# A nanobody against a bacterial family 13 glycoside hydrolase

The starting design is a 119-residue nanobody that rests all three CDR loops and part of its framework against loops and strands of a bacterial family 13 glycoside hydrolase. Every structure and binding effect here is computed rather than measured.

Target: MATKAKSTKKTTKKTVKKKTVPSTEFSLHAPNVNEVYLAGNFNNWQPDAKDYRLRKFKDGTWKKVLKLKPGRYEYQFIVDGQWWCDPKNDNRVTNEYCTQNCVIEVK

Starting design: QVQLQESGGGLVQSGGSLRLSCAASRNDFSFILMGWYRQAPGNQRELVASIMSSGYTYYVDSVKGRFTISRDIAENTVYLQMNSLNPEDTAVYYCKGFLFEGGRLKSYWGKGTQVTVSS

Residues are numbered sequentially along each chain, not by an antibody scheme. In CDR1, Ile32 makes a backbone hydrogen bond to target Trp83, and Leu33 lies against target Pro47 and Trp83. In CDR2, Met52, Tyr56 and Tyr58 gather around target Trp45. In CDR3, Phe98 meets target Pro47 and Asp48, while Phe100 covers target Asp80 and Gly81.

All mutations are in the binder. Each variant is made from, and compared with, the parent sequence, meaning the best design so far.

## CDR2 and the target's aromatic residues

I only have budget for variants that improve binding. Does glycine 55 to aspartate with arginine 104 to tyrosine qualify? It doesn't; predicted binding falls sharply. In the parent, Gly55 makes a backbone hydrogen bond to target Tyr97, and Arg104 grazes target Glu35. The variant cannot be placed reliably, and neither mutation can be blamed alone.

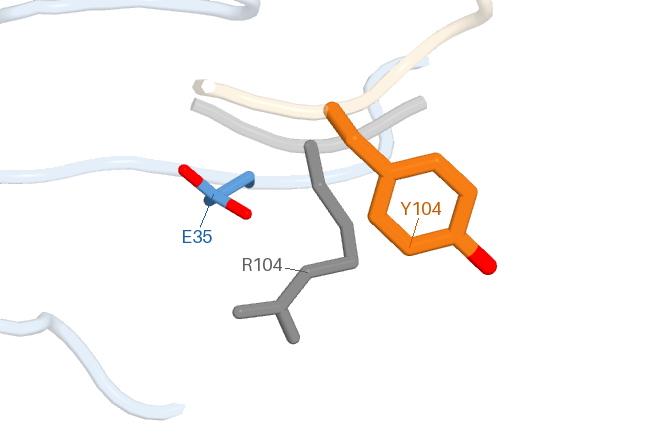
Arginine 104 to tyrosine is overlaid on the parent's pose near target Glu35, with the old side chain gray, the new one orange and the target blue. The close-ups each come from a single predicted structure, whose polar contacts are dashed; some don't hold up in repeat predictions, and the text doesn't count them.

Does methionine 52 to leucine cost us anything in binding? Yes, some predicted binding is lost. Met52 spans target Trp45 and Trp83. Branched leucine may fit less well among this parent's side chains, but there is no dependable pose to confirm that.

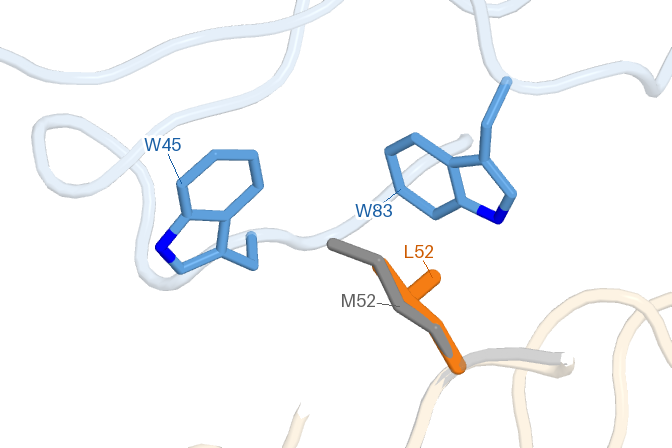
Methionine 52 to leucine is overlaid on the parent's pose beside target Trp45 and Trp83.

Does the tyrosine 56 to lysine variant show enhanced affinity over the parent sequence? No, predicted affinity is diminished. Tyr56 rests on target Trp45 and Asn95. The variant's placement is uncertain, but a charged side chain plausibly suits this aromatic surface poorly.

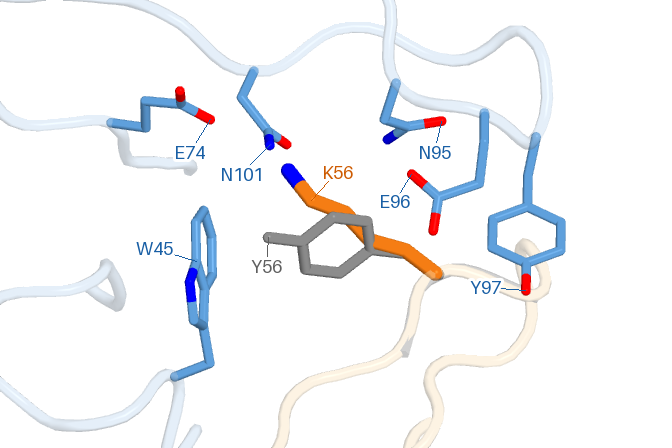
Tyrosine 56 to lysine is overlaid on the parent's pose near target Trp45, Asn95 and Tyr97.

Is tyrosine 58 to phenylalanine deleterious to binding? Yes, it is predicted to be strongly deleterious. Tyr58 contacts target Asn44 and Trp45 and hydrogen-bonds to Asn44. Phenylalanine lacks only the hydroxyl, suggesting that a polar group matters here, although the variant yields no trustworthy pose.

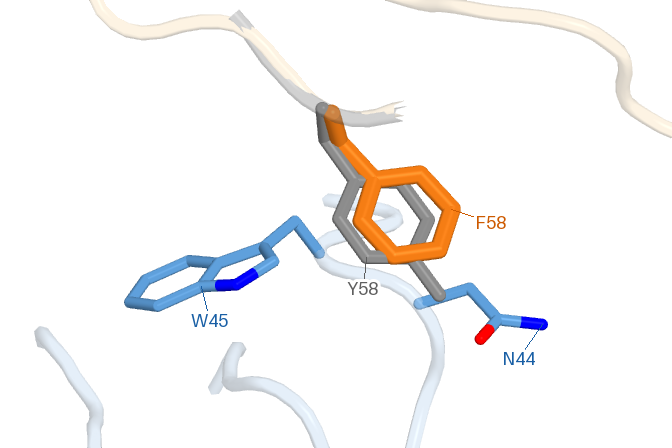
Tyrosine 58 to phenylalanine is overlaid on the parent's pose beside target Asn44 and Trp45.

In your opinion, do methionine 52 to leucine, tyrosine 56 to methionine and phenylalanine 98 to isoleucine together push affinity up or down? Up, by prediction, and this variant becomes the parent sequence. Leu52 keeps target Trp83 but leaves Trp45, Met56 lies against target Trp45 and Tyr97, and Ile98 retains target Pro47 and Asp48.

Elsewhere, binder Ile32 gains target Pro47 and binder Ser107 hydrogen-bonds to target Asp48, while binder Leu33 and Leu105 lose target Trp83 and Pro47, respectively. Leu52 is unfavorable alone, so the other mutations may either accommodate it or outweigh its cost.

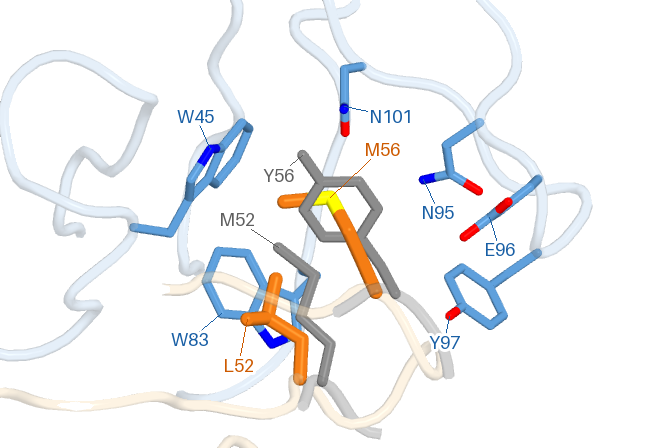
Tyrosine 56 to methionine and methionine 52 to leucine appear with target Trp45, Trp83 and Tyr97.

## CDR1 beside target Pro47 and Trp83

On a budget reserved for better binders, does isoleucine 32 to leucine qualify? It doesn't; computed binding goes down. Leu32 keeps target Pro47 and trades Gly81 for contact with Trp83, but the backbone hydrogen bond to Trp83 disappears. That loss may outweigh a new hydrogen bond from binder Thr57 to target Tyr97.

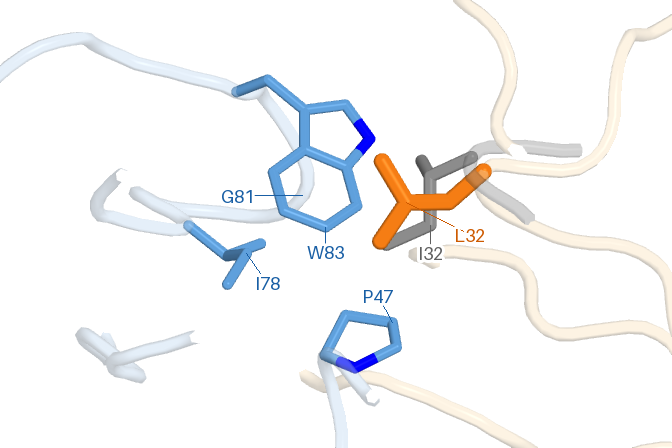
Isoleucine 32 to leucine appears with target Pro47, Ile78, Gly81 and Trp83.

Does leucine 33 to serine cost us any binding? Yes, the predicted loss is large. Leu33 rests on target Pro47, whereas Ser33 touches and hydrogen-bonds to target Trp83, with the nanobody sitting differently. A larger side chain against Pro47 may help hold the original orientation.

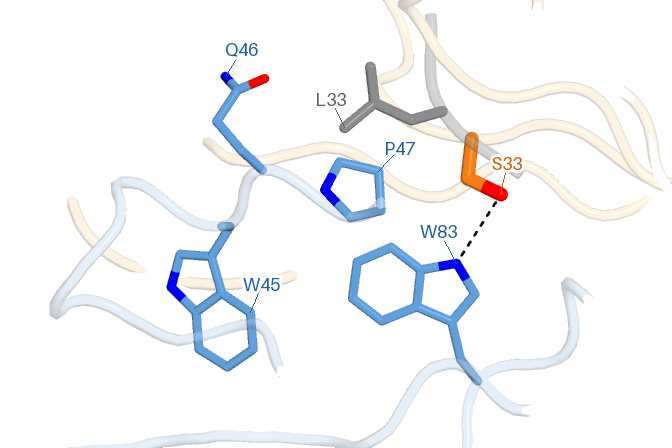
Leucine 33 to serine appears with target Trp45, Gln46, Pro47 and Trp83.

## CDR2 beside target Tyr97

Does the glycine 55 to threonine variant show enhanced affinity over the parent sequence? No, modelled affinity is diminished. Threonine presses against target Tyr97, which Gly55 only brushes in this parent, but binder Ile32 loses its backbone hydrogen bond to target Trp83. Added bulk here may shift the binder enough to disturb CDR1.

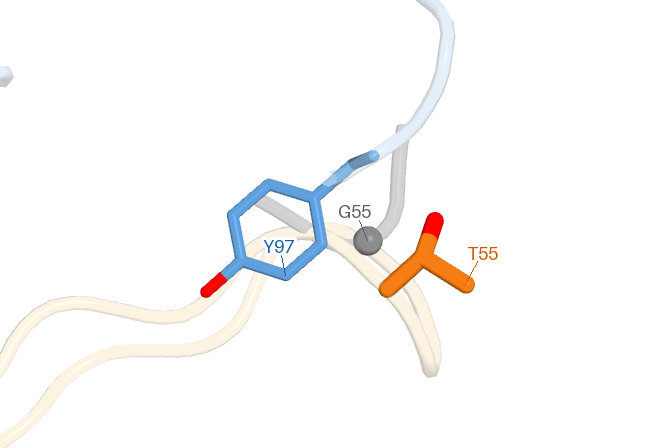
Glycine 55 to threonine appears beside target Tyr97.

Is methionine 56 to tyrosine deleterious to binding? Yes, the prediction finds it deleterious. The restored tyrosine keeps target Trp45 but loses methionine's contact with Tyr97. This reversal isolates one of the three earlier mutations and supports a contribution from Met56, perhaps because its flexible chain reaches both rings.

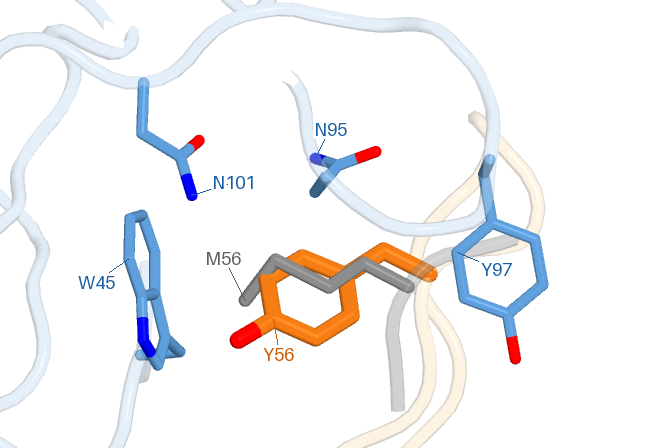
Methionine 56 to tyrosine appears with target Trp45, Asn95 and Tyr97.

## Around the target's Asn44–Asp48 loop and Glu35

Would you expect serine 54 to methionine, lysine 96 to methionine and leucine 105 to aspartate to push affinity up or down? Far down, as computed. In the parent, Ser54 touches target Thr99 and Lys96 forms a salt bridge with target Asp48. Leu105 lies against target Tyr37 and Asp48 and makes a backbone hydrogen bond to Glu35. Removing a positive charge and adding a negative one near these acids is probably unfavorable, but the variant has no reliable pose and the three effects cannot be separated.

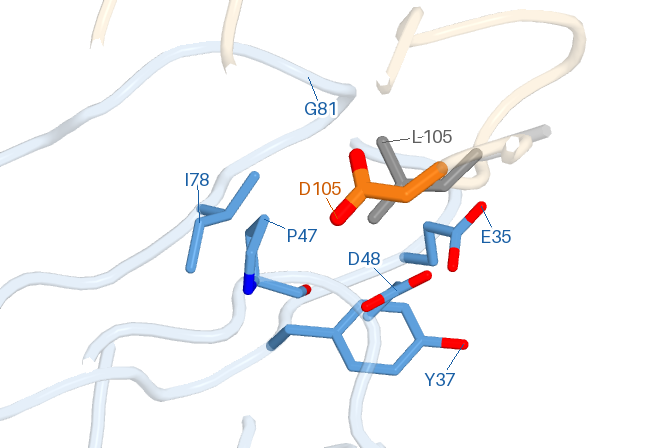
Leucine 105 to aspartate is overlaid on the parent's pose near target Glu35, Tyr37 and Asp48.

My budget covers only gains in binding. Does leucine 33 to tyrosine with tyrosine 58 to asparagine qualify? It qualifies; predicted binding goes up, and both mutations enter the parent sequence. Tyr33 keeps target Pro47 and adds Gln46. Asn58 rests on target Trp45, giving up tyrosine's contact and hydrogen bond with Asn44, and binder Ser107 loses its bond to target Asp48. Broader coverage by Tyr33 may offset these losses, though neither mutation is tested alone.

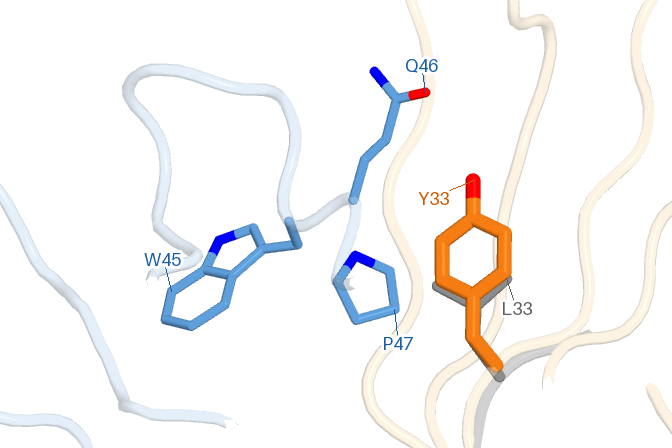
Leucine 33 to tyrosine appears with target Trp45, Gln46 and Pro47.

Do isoleucine 32 to valine, phenylalanine 100 to tyrosine and glycine 103 to isoleucine cost us anything? Yes, a great deal of predicted binding is lost. Val32 keeps isoleucine's contacts and adds packing against target Trp83. Tyr100 gains a hydrogen bond to target Asp80 but leaves Glu35, and Ile103 settles against target Asn34, which glycine hardly reaches. Meanwhile, binder Leu105 loses target Ile78, and binder Arg104 comes close to target Arg53. Repulsion between these arginines and looser CDR3 packing may outweigh the new contacts.

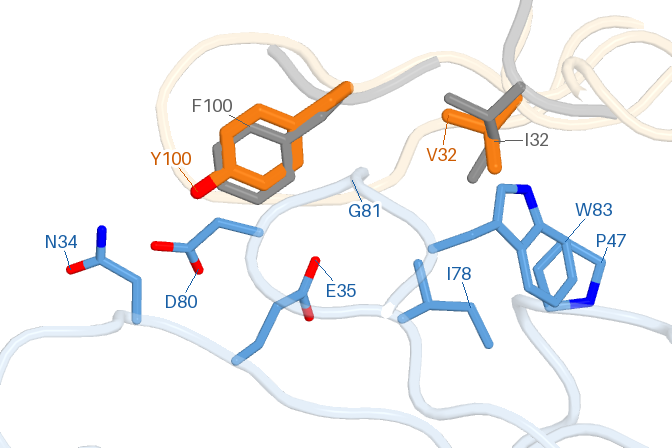
Isoleucine 32 to valine and phenylalanine 100 to tyrosine appear with target Glu35, Pro47, Asp80, Gly81 and Trp83.

Does the lysine 96 to phenylalanine variant show enhanced affinity over the parent sequence? No, expected affinity is greatly diminished. Phenylalanine cannot replace the salt bridge from Lys96 to target Asp48, and no convincing pose emerges. Lost charge pairing is a likely cause, and it also fits the earlier variant carrying methionine here.

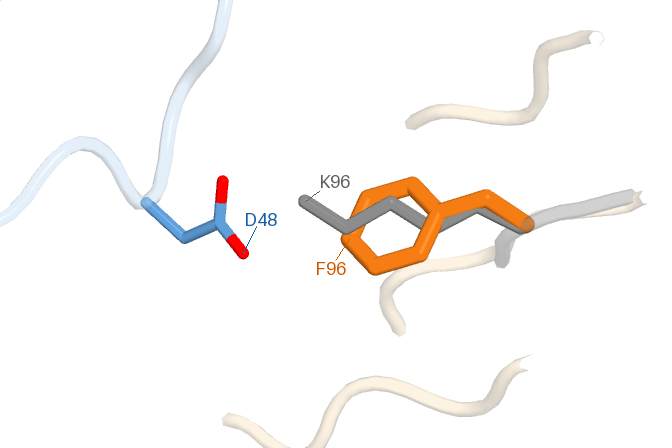
Lysine 96 to phenylalanine is overlaid on the parent's pose beside target Asp48.

Is serine 50 to asparagine deleterious to binding? No; it is predicted to be advantageous and joins the parent sequence. Ser50 scarcely reaches target Asn44, whereas the longer asparagine hydrogen-bonds to that residue's backbone. The gain probably comes from adding this bond without sacrificing other contacts.

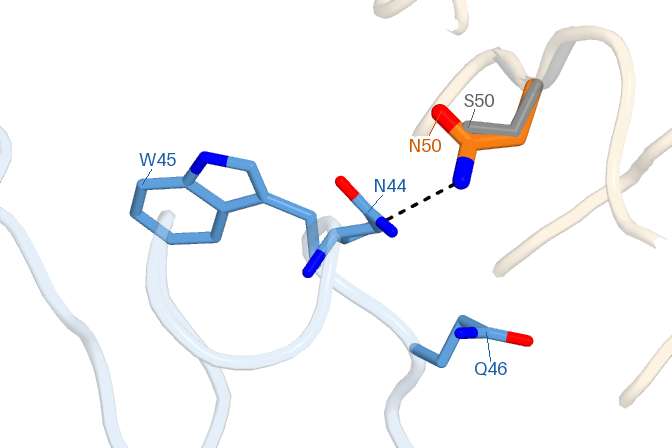
Serine 50 to asparagine appears with target Asn44, Trp45 and Gln46.

## CDR1 and CDR2 around target Trp83

In this parent, would you say isoleucine 32 to leucine pushes affinity up or down? Neither direction, it seems from the prediction, so Ile32 stays. Leu32 keeps target Pro47 and Gly81, adds contact with Trp83 and this time preserves the backbone hydrogen bond to it. That may explain why a previously harmful mutation is now tolerated.

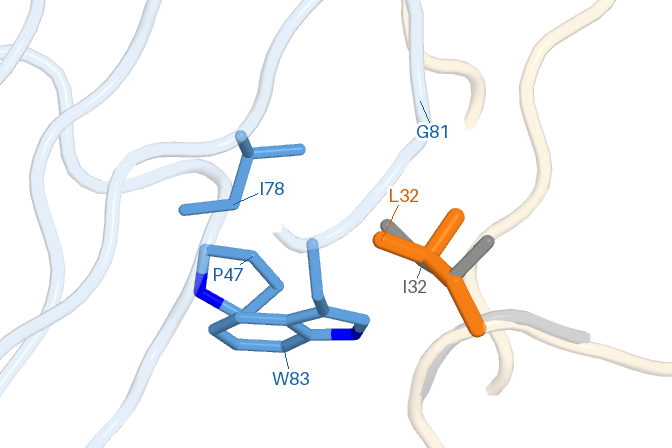
Isoleucine 32 to leucine is shown among target Pro47, Ile78, Gly81 and Trp83.

If I can fund only improved binding, does tyrosine 33 to glutamine with serine 53 to glycine qualify? It doesn't; modelled binding goes down. Gln33 keeps target Pro47 and hydrogen-bonds to the Trp45 backbone but loses Gln46, while Gly53 gives up serine's hydrogen bond to target Trp83. Binder Leu47 gains target Gln46, and binder Asn58 gains contact with target Asn44 and a bond to its backbone. These additions apparently fail to compensate, and either mutation could be responsible.

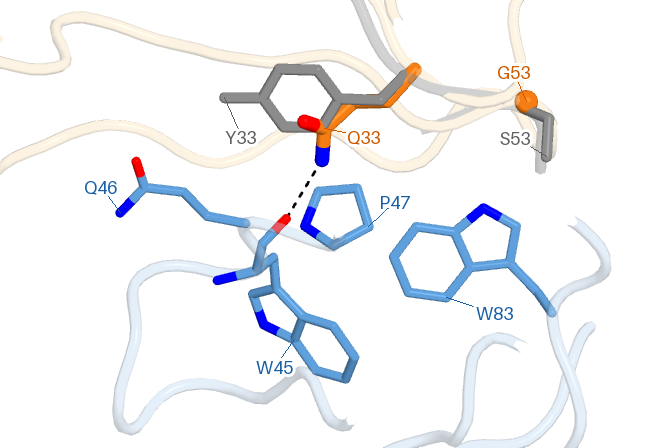
Tyrosine 33 to glutamine and serine 53 to glycine appear with target Trp45, Gln46, Pro47 and Trp83.

## The whole interface

The best design carries Tyr33, Asn50, Leu52, Met56, Asn58 and Ile98. It is predicted to bind far better than the starting design, and its interface is modelled with confidence.

Final design: QVQLQESGGGLVQSGGSLRLSCAASRNDFSFIYMGWYRQAPGNQRELVANILSSGMTNYVDSVKGRFTISRDIAENTVYLQMNSLNPEDTAVYYCKGILFEGGRLKSYWGKGTQVTVSS

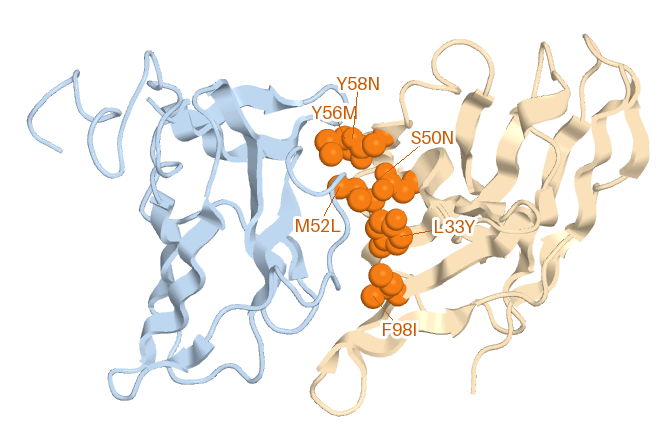
The final complex shows the target in pale blue and the binder in pale orange, with side chains that differ from the start as orange spheres.

The predictions favor a binder that covers target Trp45, Pro47, Trp83 and Tyr97 with largely nonpolar side chains. Flexible methionine is preferred at binder position 56, and isoleucine suits 32, where leucine is at best comparable. Tyr33, Leu52, Asn58 and Ile98 are favored as parts of combinations. Binder Phe100 and Leu105 cover the neighboring surface around target Glu35, Ile78 and Gly81.

The favored polar anchors are binder Lys96 paired with target Asp48, binder Asn50 reaching the target Asn44 backbone, and hydrogen bonds to target Trp83 from binder positions 32 and 53.

The predictions argue against removing the binder's positive charge at 96, enlarging Gly55, or placing serine at 33, lysine at 56 or phenylalanine at 58. They also caution against new contacts that come at the price of breaking the backbone hydrogen bond to target Trp83 or bringing like charges together.